An arginine with two aspartates close by marked the site where a nanobody was modelled on a phosphoribosyltransferase domain-containing protein from Thermoprotei. Every structure and outcome described here was computed, and none has been tested at the bench.

The target sequence was: MLPINHGGNEKFQLITWSQVDEAVNKIAEGIGASSFRPDAIVCIMRGGLIPGRLLADRLGIDDIGTIEVKLYISPGQRMERPFLRQPLTLPIKDRKVLLVDDVSDSGLTLQFAVQALSLYMPSDIRTAALYVKPWTKLVPDYYAEQVNKWIIFPWEVGEFKRESNNKNSSK

The starting nanobody was: QVQLAESGGGLVQPGGSLRLSCSASGGLSSNAEMGWYRQAPGKQRELVASIRNNVFVYTNYADSVKGRFTISRDNVEKRVYLEMNNLKPEDTAVYYCNAHENIDSYWGQGTQVTVSS

Numbering runs sequentially along each chain, without an antibody scheme. That arginine, target Arg126, formed a salt bridge with Glu33 in the binder's CDR1, while the aspartates, Asp124 and Asp141, paired with Arg52 in CDR2. Further along CDR2, Val55 and Phe56 rested on the target helix carrying Val114, and CDR3 lay against target Gly30, Ala33, Ser34 and Tyr143. Each variant was built on and compared with the best design so far, called the reference.

The first variant combined p.Asn53Lys in CDR2 with p.Ile103Val in CDR3 and came out ahead in the prediction, so both mutations were kept. Binder position 53 had no lasting contact before or after. Val103 retained the isoleucine's contact with target Gly30 and added Lys26, while binder Arg52 stopped packing against Asp141. A better seating of CDR3 was plausible, but the two mutations were not separated.

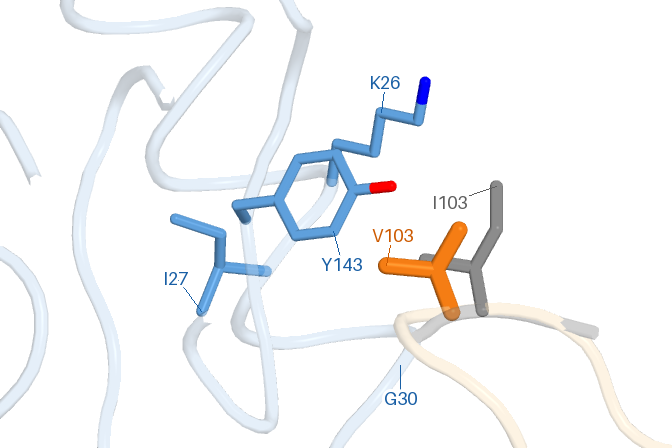
The p.Ile103Val mutation near target Lys26, Gly30 and Tyr143, with the old side chain gray, the new one orange and target residues blue. Here and below, any dashes link polar atoms that lie close in one sampled model; the discussion ignores those that don't recur across predictions.

With p.Phe56Leu in CDR2, predicted binding was about the same, and the reference stood. The ring had covered target Val114 and Ser118, whereas leucine reached only Val114; binder Tyr58 meanwhile gained a contact with Ile125. The helix apparently did not need an aromatic partner.

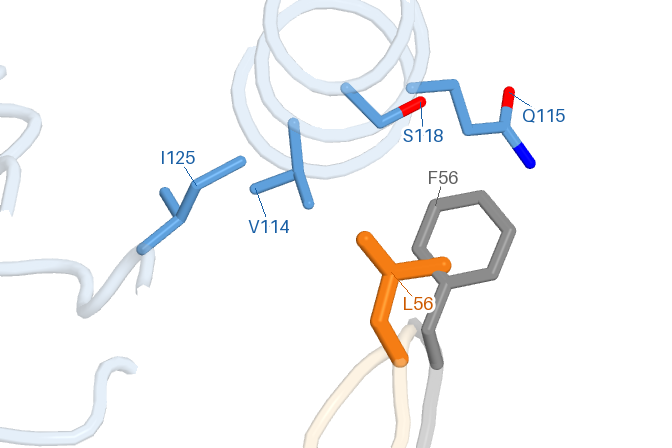
The p.Phe56Leu mutation beside target Val114, Gln115, Ser118 and Ile125.

The CDR2 mutation p.Arg52Ser was predicted to improve binding greatly and entered the reference. Arginine had bridged to both target aspartates and hydrogen-bonded to the Ile125 backbone, but it had also pressed its positive charge against Arg126. Serine gave up those bonds and only grazed Asp124 and Arg126, while binder Glu33 gained packing and a backbone hydrogen bond at target Ser35, and binder Tyr58 reached Ser123. Repulsion and crowding had probably cost more than the salt bridges returned.

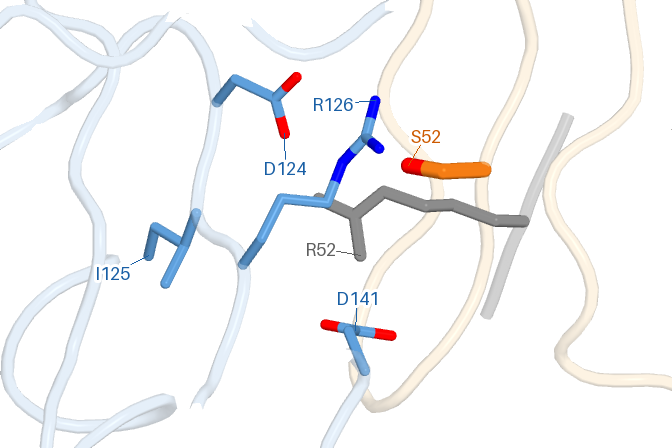
The p.Arg52Ser mutation among target Asp124, Ile125, Arg126 and Asp141.

The next variant carried p.Ala32Ser in CDR1, p.Phe56Leu in CDR2 and p.His100Asn in CDR3, and it scored above the reference and replaced it. Binder position 32 stayed without a stable partner, and Leu56 kept only target Val114. Asn100 still touched target Ser34 but lacked the histidine's contact with Ala33 and its hydrogen bond to the Gly30 backbone. Elsewhere in the binder, Val55 gained target Leu138 and Val103 left Gly30. These changes, mostly losses, did not explain the gain, and no single mutation could be credited.

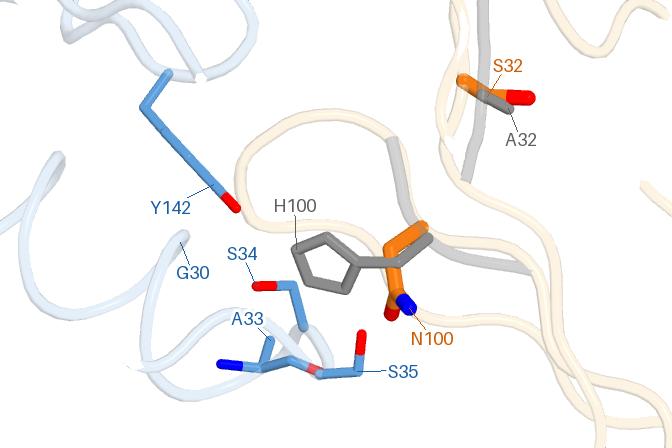
The p.His100Asn and p.Ala32Ser mutations, with target Gly30, Ala33, Ser34 and Ser35.

In CDR1, p.Ser29Phe gave a poorer predicted binder and was dropped. Neither side chain engaged the target consistently, but CDR2 rearranged: binder Lys53 took over Asn54's hydrogen bond to the target Val139 backbone and its packing on Asp141, and binder Ser52 replaced Glu33 in packing against Arg126. The penalty may therefore have been indirect.

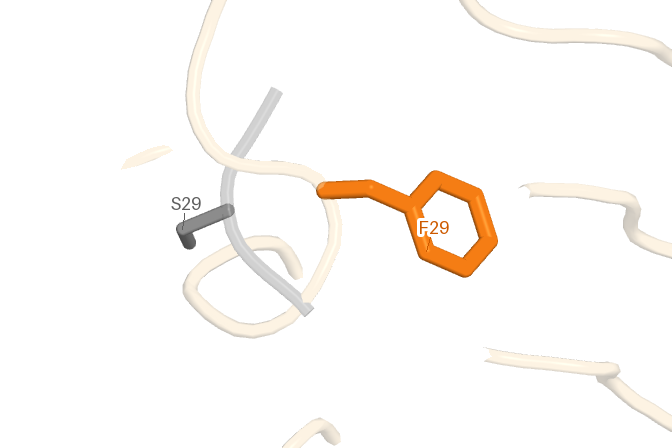
The p.Ser29Phe mutation, with no target residue near enough to be drawn.

The reversion p.Val103Ile scored level with the reference, so valine stayed. Isoleucine lay against target Gly30, where valine had touched Lys26 and Glu29. Either aliphatic side chain seemed to find a comparable seat on this helix.

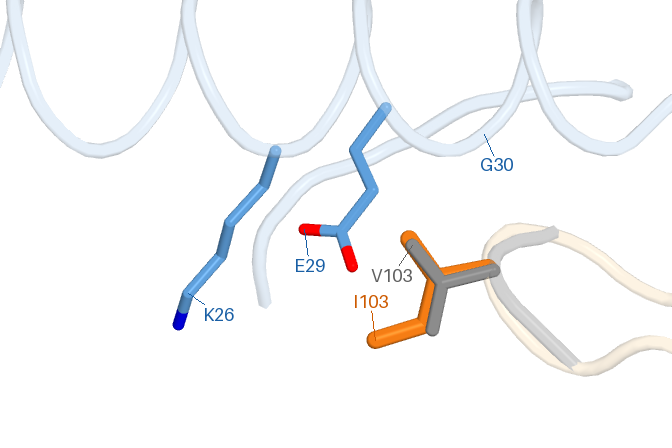
The p.Val103Ile mutation against target Lys26, Glu29 and Gly30.

A variant joining p.Tyr58Leu in CDR2 to p.Asn102Val and p.Val103Tyr in CDR3 came out far behind in the prediction and was discarded. In the reference, binder Tyr58 had lain across target Ser123, Asp124 and Ile125, Asn102 had hydrogen-bonded to the Tyr143 backbone, and Val103 had sat on the helix. The variant could not be placed reliably, so its contacts were unknown. Losing the ring, losing the amide or adding bulk at 103 could each have contributed.

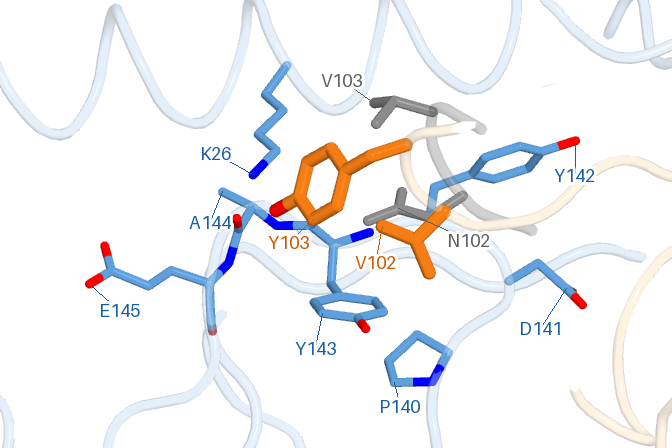
The p.Val103Tyr and p.Asn102Val mutations laid onto the reference pose, near target Lys26, Tyr142 and Tyr143.

The CDR1 mutation p.Leu28Ile left predicted binding essentially unchanged and was not retained. Neither isomer held a contact with the target, consistent with the lack of effect.

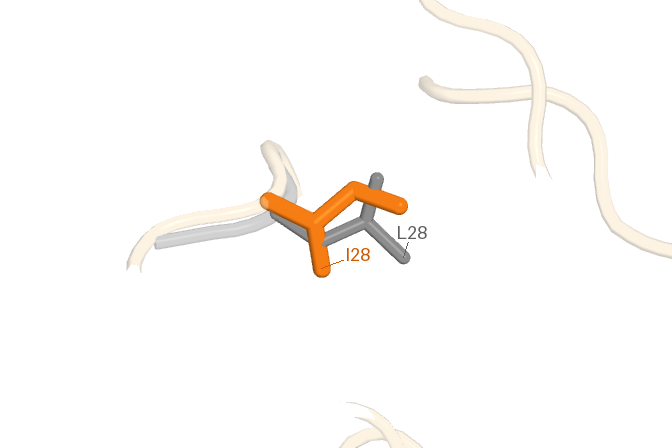
The p.Leu28Ile mutation, with no target residue within drawing distance.

Together, p.Leu56Tyr, p.Asn100His and p.Val103Ser were predicted to impair binding, and the reference held. Binder Tyr56 spread over target Val114, Gln115 and Ser118, and His100 recovered Ala33 and the bond to the Gly30 backbone, but Ser103 hardly reached Lys26 or Gly30. Binder Asn54 also gained a hydrogen bond to Thr127, while Val55 lost Leu138. The added contacts may not have made up for the nonpolar packing lost at 103 and 55, though the cause was not isolated.

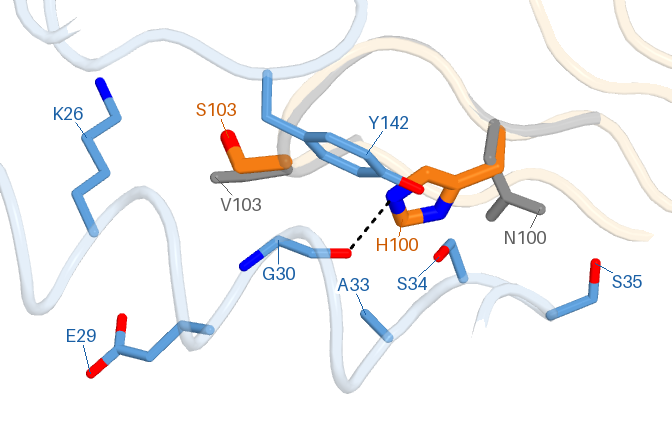
The p.Asn100His and p.Val103Ser mutations along target Lys26, Glu29, Gly30, Ala33 and Ser34.

Pairing p.Leu28Ile with p.Asn100Ala made no appreciable difference to the prediction, and neither was adopted. Binder position 28 again had no regular partner, and alanine touched target Ser34 as asparagine had. The amide at 100 thus looked dispensable.

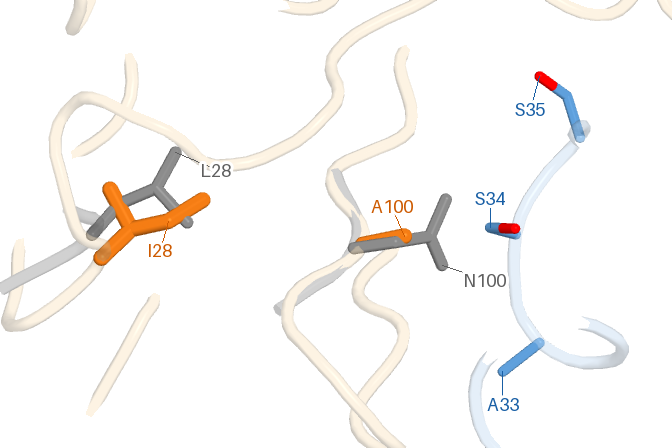
The p.Asn100Ala and p.Leu28Ile mutations, with target Ala33, Ser34 and Ser35.

The CDR2 variant p.Asn54Tyr scored far below the reference and was set aside. Asparagine had hydrogen-bonded to target Asp141 and the Val139 backbone. Tyrosine instead bonded to Thr127 and packed against Val114 and Leu138, and binder Val55 lost its own contact with Leu138. A short amide apparently suited the polar groups of this target loop in a way the ring's new contacts could not replace.

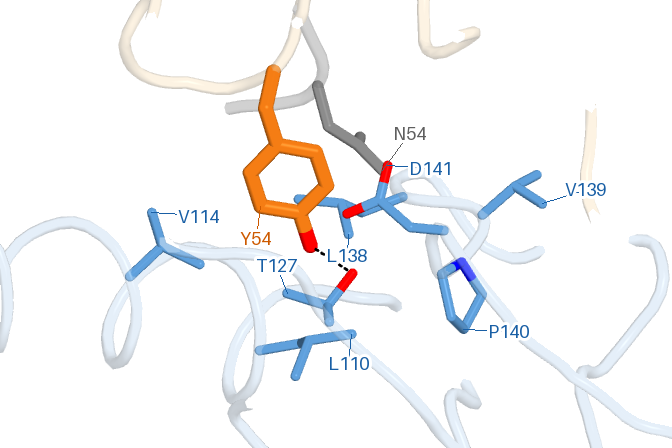
The p.Asn54Tyr mutation among target Val114, Thr127, Leu138, Val139 and Asp141.

With p.Ser52Thr, the variant came out about even, and serine remained. Threonine leaned on target Arg126, while binder Glu33 and Asn54 lost their packing on Arg126 and Asp141, respectively. There seemed to be room for an extra methyl group, but no net benefit.

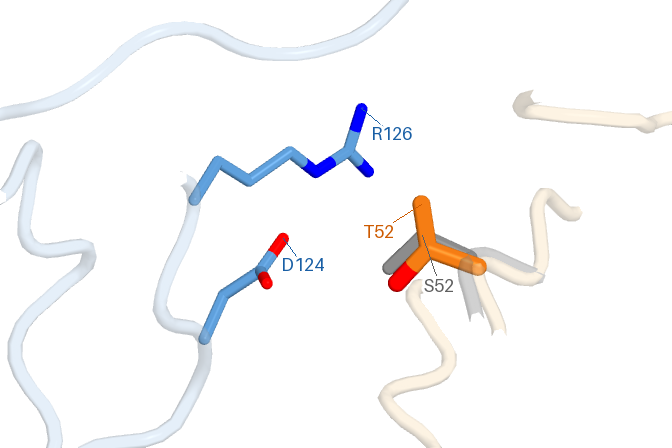
The p.Ser52Thr mutation beside target Asp124 and Arg126.

At the same position, p.Ser52Tyr was a poorer predicted binder and was not kept. The ring lay against target Arg126 and Asp141 and hydrogen-bonded to the latter, and binder Glu33 and Asn54 lost the same packing as with threonine. Those shared losses could not by themselves explain the drop; bulk, which tyrosine had in common with the original arginine, was the likelier problem.

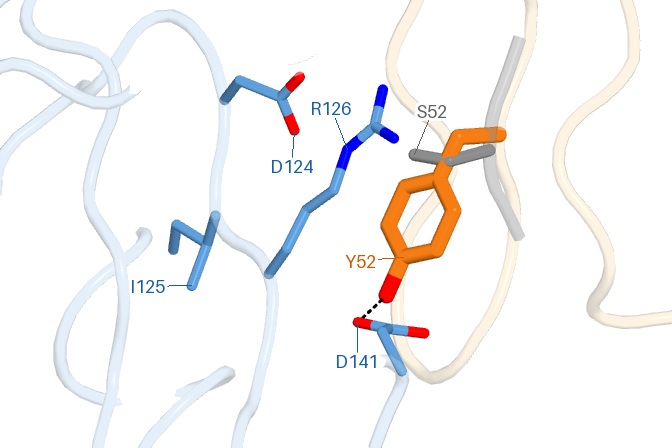
The p.Ser52Tyr mutation facing target Asp124, Arg126 and Asp141.

Combining p.Glu33Thr with p.Ser52Gly was predicted to impair binding severely, leaving the reference in place. No trustworthy placement emerged. Binder Glu33 had supplied the salt bridge to target Arg126 and hydrogen bonds to both the side chain and backbone of Ser35, which a short, neutral threonine would be unlikely to reproduce. Ser52 had made little contact, but glycine might have loosened CDR2, so the glutamate was only the leading suspect.

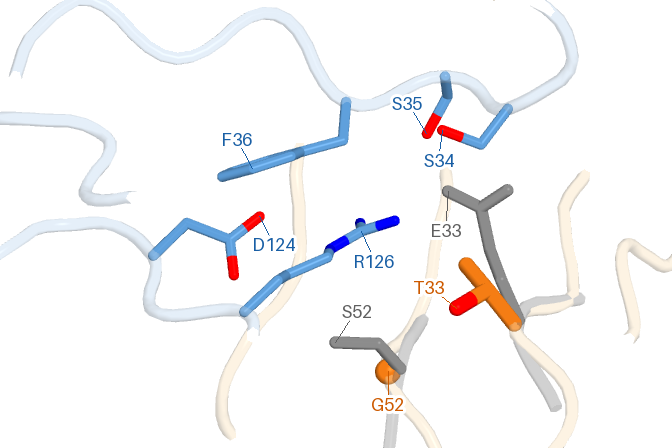
The p.Glu33Thr and p.Ser52Gly mutations laid onto the reference pose, near target Ser34, Ser35, Asp124 and Arg126.

On its own, p.Tyr58His fell far behind in the prediction and was rejected. This variant also lacked a dependable pose, and here a single mutation was responsible. The smaller, more polar imidazole presumably could not match tyrosine's broad contact with target Ser123, Asp124 and Ile125, a reading that also fitted the earlier variant carrying leucine there.

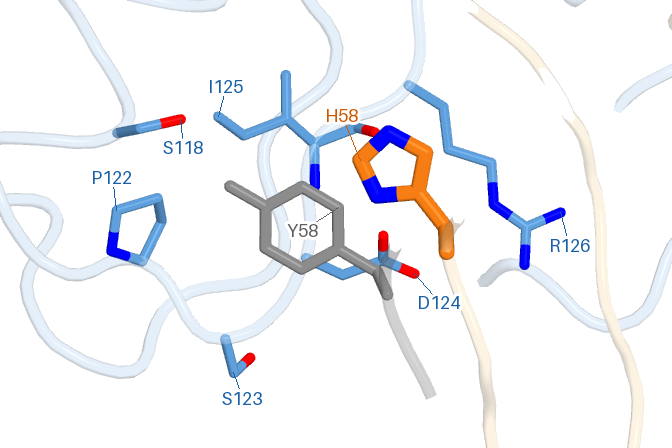
The p.Tyr58His mutation laid onto the reference pose, beside target Ser123, Asp124 and Ile125.

The p.Leu56Ile variant scored about the same as the reference, which was retained. Both isomers touched target Val114. Binder Asn31 gained a hydrogen bond to the Pro140 backbone and Ser52 took over packing on Arg126 from Glu33, while Asn54 lost its bond to Val139 and its packing on Asp141. These shifts either balanced out or mattered little.

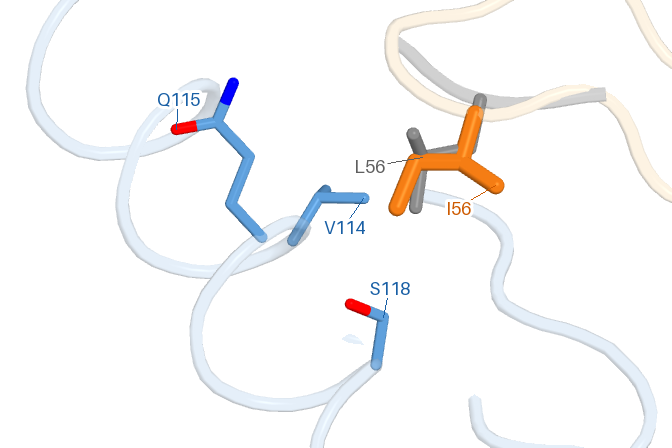
The p.Leu56Ile mutation beside target Val114, Gln115 and Ser118.

The best design overall was the fourth variant, a far better predicted binder than the start, with a confidently modelled interface. It carried p.Ala32Ser, p.Arg52Ser, p.Asn53Lys, p.Phe56Leu, p.His100Asn and p.Ile103Val.

Its sequence was: QVQLAESGGGLVQPGGSLRLSCSASGGLSSNSEMGWYRQAPGKQRELVASISKNVLVYTNYADSVKGRFTISRDNVEKRVYLEMNNLKPEDTAVYYCNANENVDSYWGQGTQVTVSS

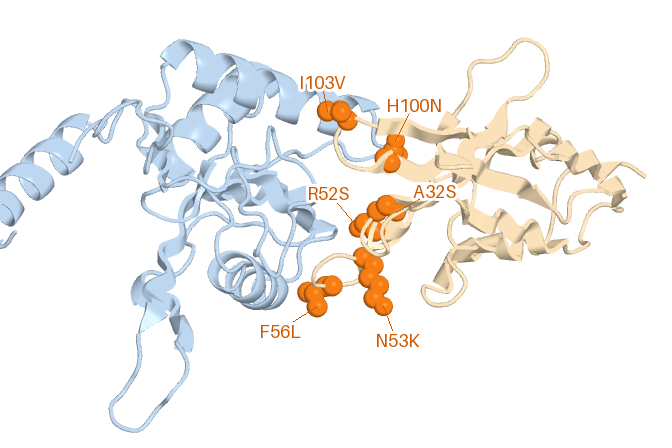
The whole final complex, with the target pale blue, the binder pale orange and side chains that differ from the start as orange spheres.

For this target, the predictions favored a binder with glutamate at 33 to meet target Arg126 and Ser35, asparagine at 54 to bond with Val139 and Asp141, and tyrosine at 58 to cover Ser123 through Ile125. Single mutations supported the last two, whereas Glu33, like Asn102 on the target Tyr143 backbone, was changed only in combination. Around these, the favored design placed nonpolar side chains on the target helices: valine at 55, leucine, isoleucine or phenylalanine at 56, and valine or isoleucine at 103. Framework residues, never varied, also took part, with Leu47 and Ser50 meeting target Ser35 and Asn60 bonding to Asp124.

Binder position 52 did best with a small, neutral serine or threonine, and alanine sufficed at 100. The predictions disfavored a bulky or positively charged residue at 52 beside target Arg126, a large ring at 54 or 29, and replacement of Tyr58, and they often preferred a compact side chain to a larger one that made more contacts.